# Side-chain substitutions in a minibinder against an XRE-family antidote protein

The target is a putative plasmid maintenance system antidote protein of the XRE family, from the Rhizobium/Agrobacterium group.

Target sequence: MCLTKICLFGTFCGMDALSTFLGETGEKLSTFAVRIGRSPSTLSRAISGRRDPSIDLARDVERGTRGRVSTIQFIEICLKAQKRGASSLQEAAE

Starting binder sequence: ESIVDISLEEMERVARRAGREGERLVREFRNHVEAYRMNGGSDRELIRMFLYYSQGIERVAEEYPEEAIRLAELLKRVMEVLMQ

This is the structural model for those sequences.
């Protein structure tokens, strides 16, 4: 059994802040991406760990969630996903 | 004093309770932040810093979980300011 890290910074980690925001508002990820001026593919690849997030994207996410998902929170989500991909086979979520 | 300086000082106070690895990690982080502030750098470099020091804090958490939680909070505060 591999050591599984649920969160970079704690013993317990629930749903990430972006998933929580989208669940509360009922907005689909693709609709949110378009609303903040980004392609759904760009956002999906970042949050699945397929590519490095940009700080500009993270700022757009922060603005689009009115601060519910801060710049650093979004980057944390993306980096955690990268670590999961590096520890196991590539995720198909590309 | 800036938010970065205040946060680094608090990180150093916490690290004194987080063993030798904690102290080394925070000293390394301070040096890295100071180098970034002096020379500038890229967004990619900031992302790598966040990853590297987050991983270091996870190792500290094995023996010092409460200190590691505090260090992670402070790390995020510093990195958020650098990413402005």
């Amino acid at each position: 059994m591999c050591l599984t890290k649920i969160c970079l910074f704690g013993t317990f980690c629930g749903m990430d802040a972006l998933s929580t925001f989208l669940g509360e508002t009922g907005e689909k990820l693709s609709t949110f991406a378009v609303r903040i001026g980004r392609s759904p593919s760009t956002l999906s690849r970042a949050i699945s760990g397929r590519r490095d997030p940009s700080i500009d994207l993270a700022r757009d996410v922060e603005r689009g969630t009115r601060g519910r998902v801060s710049t650093i929170q979004f980057i944390e989500i993306c980096l955690k996903a990268q670590k999961r991909g590096a520890s196991s086979l590539q995720e198909a979520a590309e | 004093e800036s938010i970065v300086d205040i946060s680094l000082e608090e990180m150093e106070r916490v690290a004194r309770r987080a063993g030798r690895e904690g102290e080394r990690l925070v000293r390394e982080f301070r040096n890295h932040v100071e180098a970034y502030r002096m020379n500038g750098g890229s967004d990619r470099e900031l992302i790598r810093m966040f990853l590297y020091y987050s991983q270091g804090i996870e190792r500290v958490a094995e023996e010092y979980p409460e200190e590691a939680i505090r260090l992670a909070e402070l790390l995020k505060r510093v990195m958020e300011v650098l990413m402005q």

All structures and binding outcomes here come from computational prediction, not measurement.

## 1. Positions 58 and 84

The first candidate changes the binder's E to L at position 58 and Q to M at position 84. E58, in helix 3, rests against target L8 and forms a salt bridge with target K83. The terminal Q84 makes a backbone hydrogen bond to target R59.

Predicted affinity falls, so the starting sequence remains the working design. M84 keeps the backbone bond, but L58 loses the salt bridge and only grazes target I6, L8 and F9. Leucine may give up a charge attraction for little packing in return.

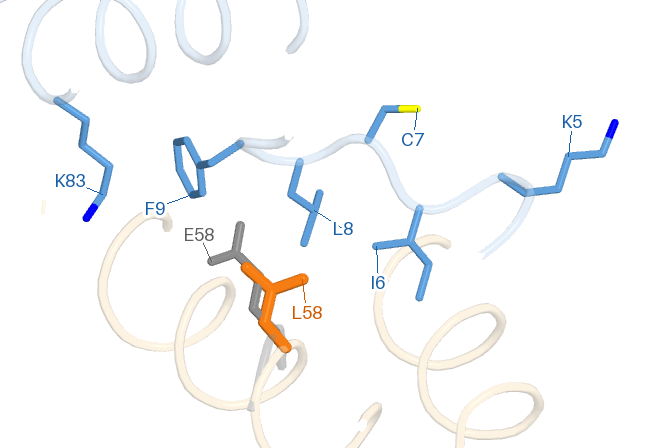
E to L at position 58, with the old side chain gray, the new one orange, and target residues including L8, F9 and K83 blue. Dashes in these pictures mark polar contacts in a single prediction; the discussion ignores those that don't recur across predictions.

## 2. Positions 50 and 69

The substitutions are F to D at position 50 and I to L at position 69. Binder F50, in helix 3, lies against target I72, I75, E76 and L79. Binder I69, in helix 4, has no consistent target contact.

The pair is predicted to be very harmful, and no reliable binding mode emerges. Aspartate is the likelier cause, since it would put a negative charge on a mostly hydrophobic patch, beside target E76.

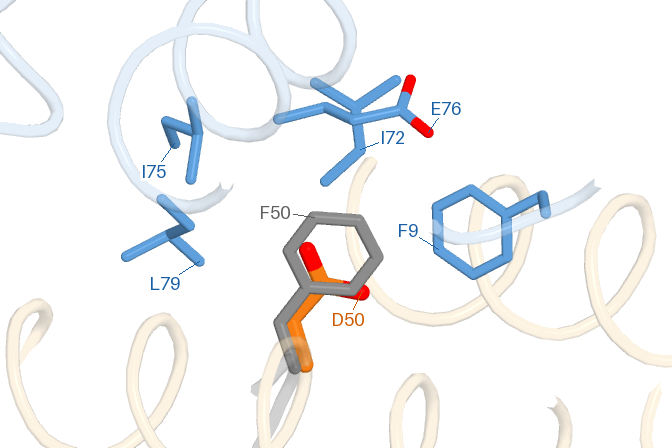
F to D at position 50, overlaid on the earlier design's pose, with target F9, I72, I75, E76 and L79.

## 3. Positions 50 and 76

This candidate has F to L at position 50 and K to M at position 76. Binder F50 covers the patch around target I75, while binder K76, in helix 4, touches target F9 and I72 and forms a salt bridge with target E76.

It ranks far lower, again without a dependable pose. Both replacements are hydrophobic, but leucine lacks the ring's broad face and methionine lacks the charge. Either loss could be responsible.

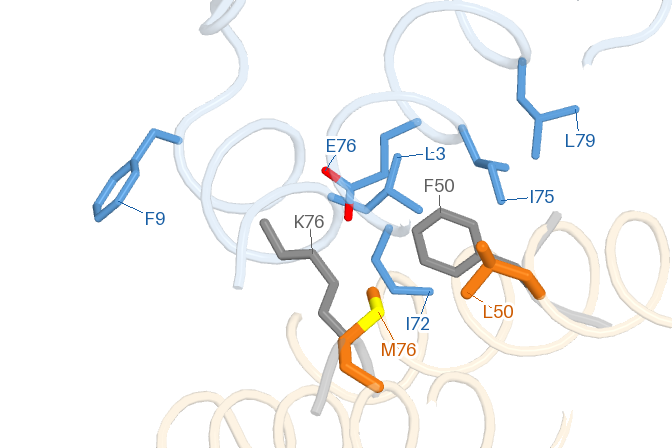
F to L at position 50 and K to M at position 76, with target residues including F9, I72, I75 and E76.

## 4. Positions 76 and 78

Here K to M at position 76 comes with V to L at position 78. Binder K76 pairs with target E76, whereas V78, also in helix 4, makes no lasting target contact.

The combination is expected to reduce affinity sharply, and the binder cannot be placed with confidence. With F50 intact, suspicion falls on the missing lysine charge, although a larger residue at 78 might also disturb the binder's fold.

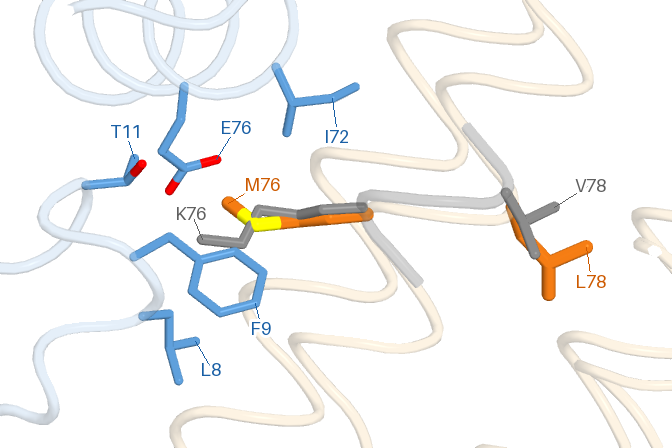
K to M at position 76 and V to L at position 78, with target residues including F9, I72 and E76.

## 5. Positions 51 and 55

Helix 3 receives L to N at position 51 and Q to E at position 55. Binder L51 only brushes target L79, and binder Q55 scarcely reaches target K83.

Predicted affinity rises, and this becomes the working design. N51 settles against target L79 and hydrogen-bonds to target K83, while E55 forms a salt bridge with that same lysine, which binder E58 gives up. Elsewhere, binder I69 meets target L8 and binder K76 bonds to its backbone, though binder D43 now sits near the like-charged target D56. Better polar partners for the lysine plausibly explain the gain, but neither substitution can claim it alone.

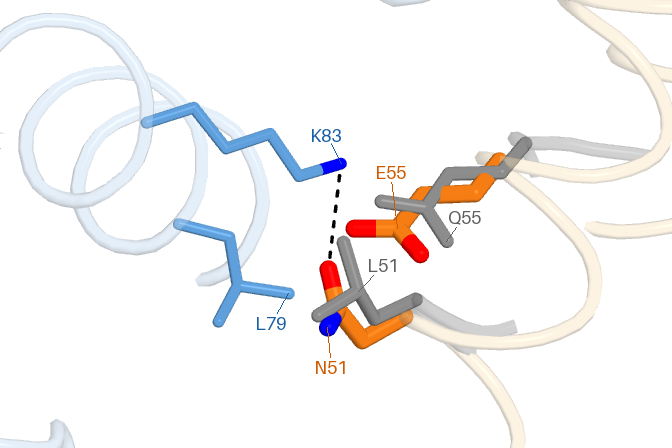
L to N at position 51 and Q to E at position 55, with target L79 and K83.

## 6. Positions 43 and 76

Next come D to E at position 43 and K to M at position 76. Binder D43, in helix 3, touches target I55 near D56. Binder K76 has its salt bridge and the backbone bond to target L8.

The result is computed to be unfavorable. E43 contacts target S54 and hydrogen-bonds to the backbone of I55. M76 still leans on target F9 and I72 but loses both polar interactions. This suggests that methionine can mimic lysine's hydrocarbon stem but cannot replace its charged tip.

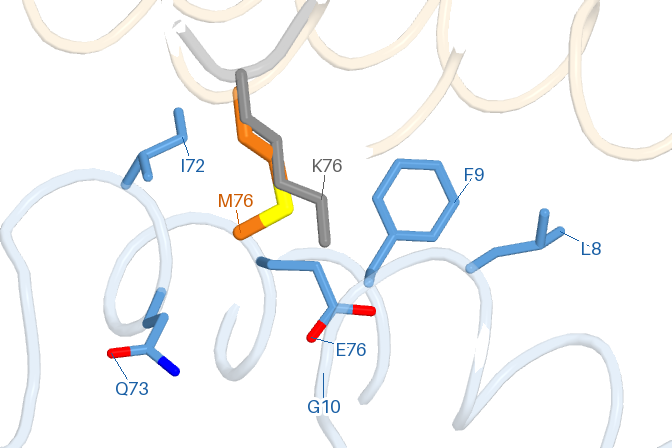
K to M at position 76, with target residues including L8, F9, I72 and E76.

## 7. Positions 35 and 80

The binder takes A to S at position 35 and E to Y at position 80. A35, in helix 2, has no regular target contact. E80, in helix 4, hydrogen-bonds to target S70 and touches target I72.

The pair is predicted to be helpful and is carried forward. S35 stays clear of the target, while Y80 lies against target E62 and I72 and hydrogen-bonds to E62. Tyrosine may suit this acidic neighbor because it can donate a hydrogen bond, though its contribution is not isolated.

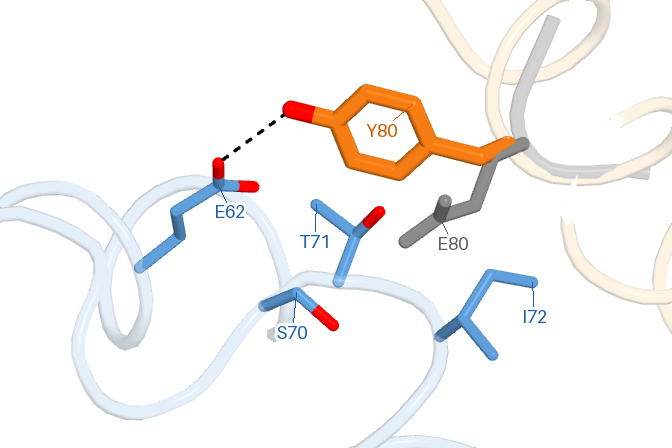
E to Y at position 80, with target E62, S70, T71 and I72.

## 8. Positions 9 and 80

This candidate combines E to R at position 9 with Y to E at position 80. Binder E9, in helix 1, does not engage the target, and binder Y80 is bonded to target E62.

Predicted affinity is about level, and the working design is kept. R9 makes no stable contact. E80 recovers the bond to target S70 and still touches I72, despite the like charge of nearby E62. Position 80 therefore seems to accept either residue, which cautions against crediting the previous gain to tyrosine alone.

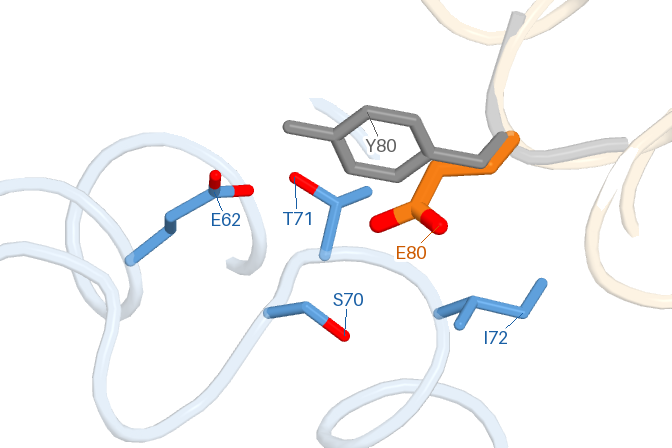
Y to E at position 80, with target E62, S70, T71 and I72.

## 9. Positions 55 and 61

The substitutions, both in helix 3, are E to K at position 55 and A to M at position 61. Binder E55 forms a salt bridge with target K83, and binder A61 just skims target L8.

This candidate ranks lower. M61 now packs against target L8, but K55 cannot pair with target K83, and binder N51 loses its hydrogen bond there too. Binder E58 resumes its salt bridge, apparently without making up for the charge reversal.

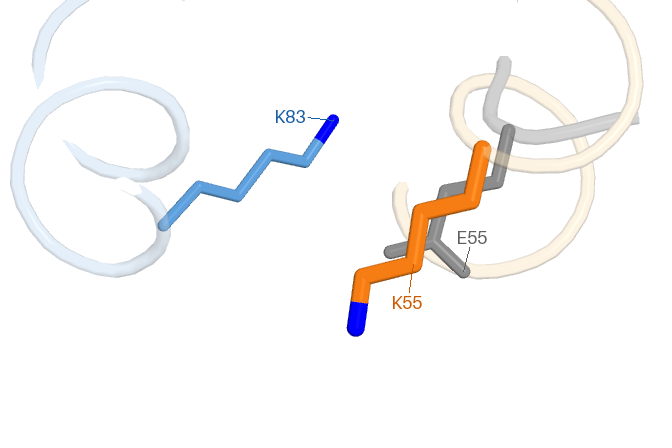
E to K at position 55, with target K83.

## 10. Positions 46 and 58

Here the changes are L to M at position 46 and E to R at position 58. Binder L46, in helix 3, rests on target I55, and binder E58 on target F9.

Predicted affinity falls steeply. M46 keeps its contact, but R58 sits near the positively charged target K80 and K83, and binder F50, S54 and L75 all lose touch with target F9. Charge repulsion may be unsettling the packing around that target loop.

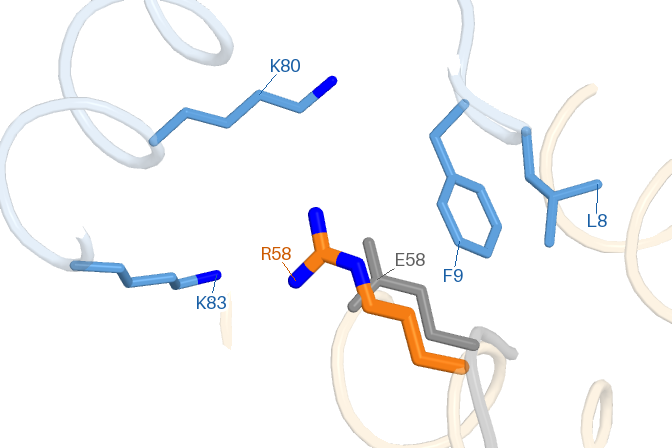
E to R at position 58, with target L8, F9, K80 and K83.

## 11. Positions 1 and 78

The binder receives E to Q at position 1 and V to A at position 78. Neither the N-terminal E1 nor V78 in helix 4 holds a contact with the target.

Together they are expected to enhance affinity, and both enter the working design. Q1 and A78 make no consistent target contacts either, so the interface does not explain the gain.

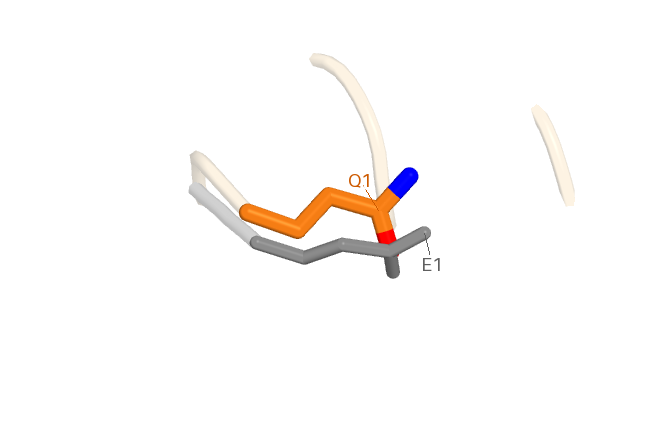
E to Q at position 1, with no target residue near enough to draw.

## 12. Positions 38 and 45

This candidate carries M to R at position 38 and E to M at position 45. Binder M38, in helix 2, and E45, in helix 3, have no persistent target partners.

The pair is predicted to be harmless but no improvement, and is not retained. Neither new residue engages the target, which probably accounts for the tolerance.

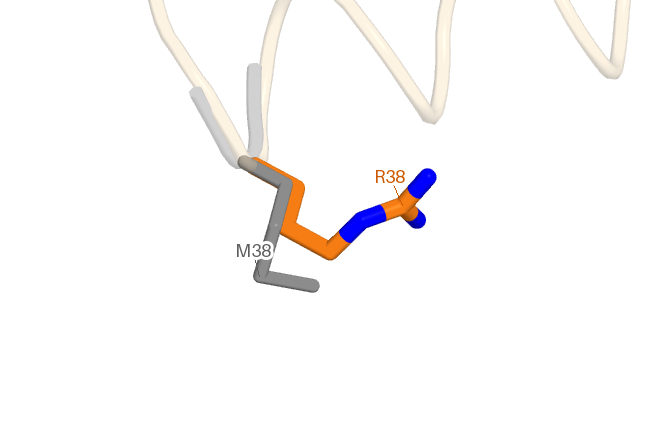
M to R at position 38, with no target residue within drawing range.

## 13. Positions 50 and 68

The substitutions are F to V at position 50 and A to G at position 68. Binder F50 spans target F9, I72, I75, E76 and L79, while binder A68, in helix 4, lightly touches target L8.

The outcome is computed to be strongly unfavorable. V50 hardly reaches the patch, G68 still only grazes target L8, and binder K76 loses its salt bridge to target E76. Valine is probably too short, consistent with the results for the other smaller residues at 50. Glycine may also weaken helix 4.

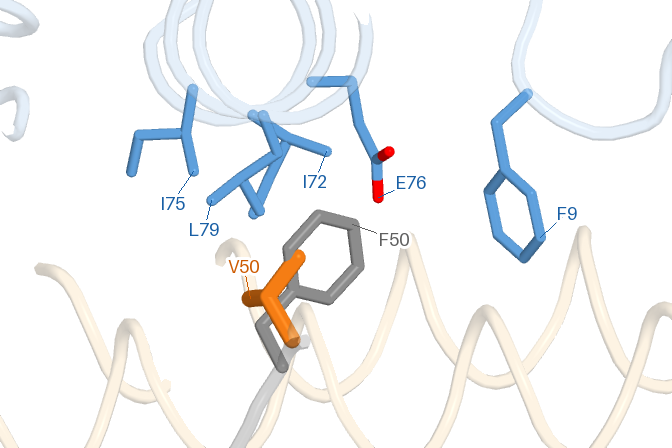
F to V at position 50, with target F9, I72, I75, E76 and L79.

## 14. Positions 28 and 67

Next are E to K at position 28 and E to Q at position 67. Binder E28, in helix 2, and E67, in helix 4, both lack stable target contacts.

The candidate ranks about the same, so the working design stands. K28 and Q67 also stay off the target, suggesting that charge matters little at these sites.

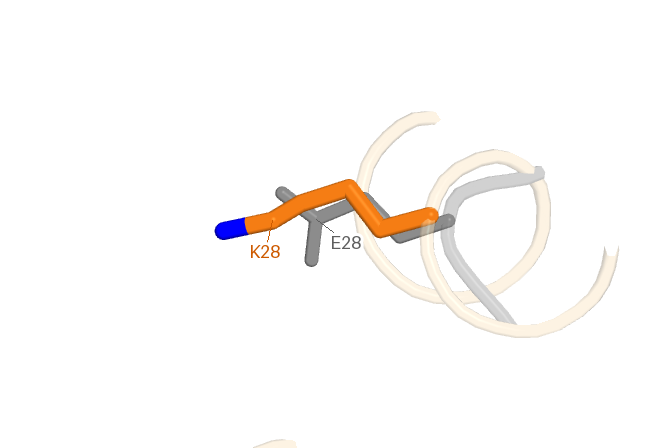
E to K at position 28, with no target residue close enough to show.

## 15. Positions 75 and 76

Helix 4 takes L to I at position 75 and K to S at position 76. Binder L75 contacts target F9. Binder K76 lies along target F9 and I72 and bonds to target E76 and the L8 backbone.

These substitutions are predicted to be very harmful. Binder I75 keeps its contact, but S76 makes neither polar bond and only brushes target F9 and I72. Serine lacks both lysine's reach and its charge, making it the likelier cause.

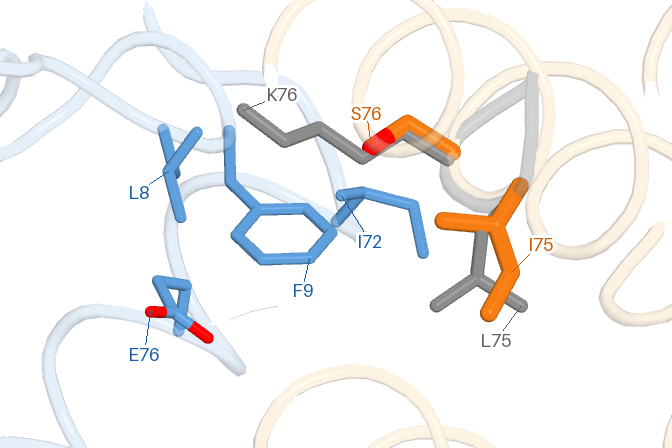
L to I at position 75 and K to S at position 76, with target L8, F9, I72 and E76.

## 16. Positions 58 and 84

The binder changes are E to I at position 58 and Q to Y at position 84. E58 rests against target F9, and Q84 is in faint contact with target R59 and T71.

The pair is expected to reduce affinity greatly. I58 still touches target F9 and Y84 still skims target R59, so the contacts do little to explain the drop. Like the other replacements at 58, isoleucine removes a negative charge near target lysines, which may contribute.

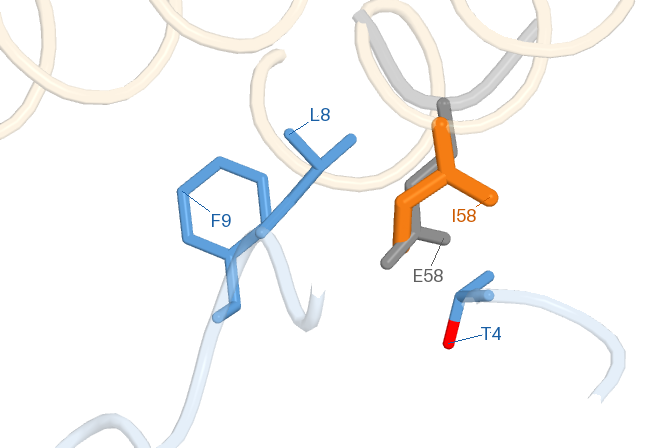
E to I at position 58, with target T4, L8 and F9.

## The resulting design and what the target favors

The best design is candidate 11, which carries Q1, S35, N51, E55, A78 and Y80. It ranks far higher than the start and has a confidently predicted interface.

Final binder sequence: QSIVDISLEEMERVARRAGREGERLVREFRNHVESYRMNGGSDRELIRMFNYYSEGIERVAEEYPEEAIRLAELLKRAMYVLMQ

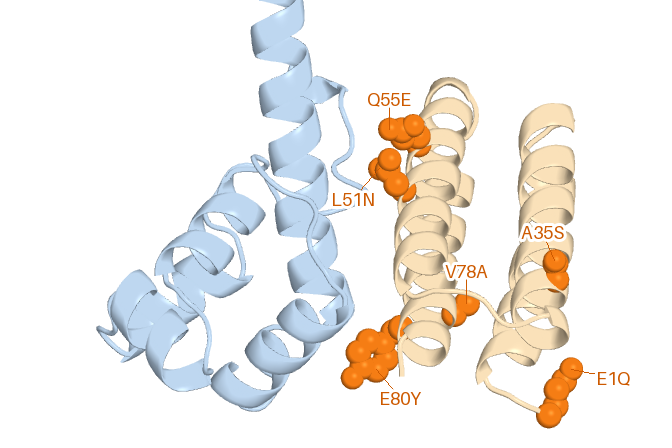
The whole final complex, with the target pale blue, the binder pale orange, and side chains that differ from the start as orange spheres.

The predictions favor a hydrophobic center built from binder helices 3 and 4. A large aromatic side chain at 50 covers target F9, I72, I75 and L79. Binder D43, L46, I47 and M83 surround target I55, while binder S54, I57, E58, I69, A72 and L75 meet the target's L8–F9 loop.

Around that center, they favor matched polar groups. Lysine at 76 offers a long stem for packing and a charged tip for target E76 and the L8 backbone. Asparagine at 51 and glutamate at 55 together engage target K83. Glutamate is the preferred residue tried at 58, even without a salt bridge, and position 80 accepts tyrosine or glutamate.

Because substitutions come in pairs, single-position lessons remain inferences. With that caveat, the predictions argue against a smaller residue at 50, an uncharged one at 76, a hydrophobic one at 58, and positive charge at 55 or 58, near the target's lysines.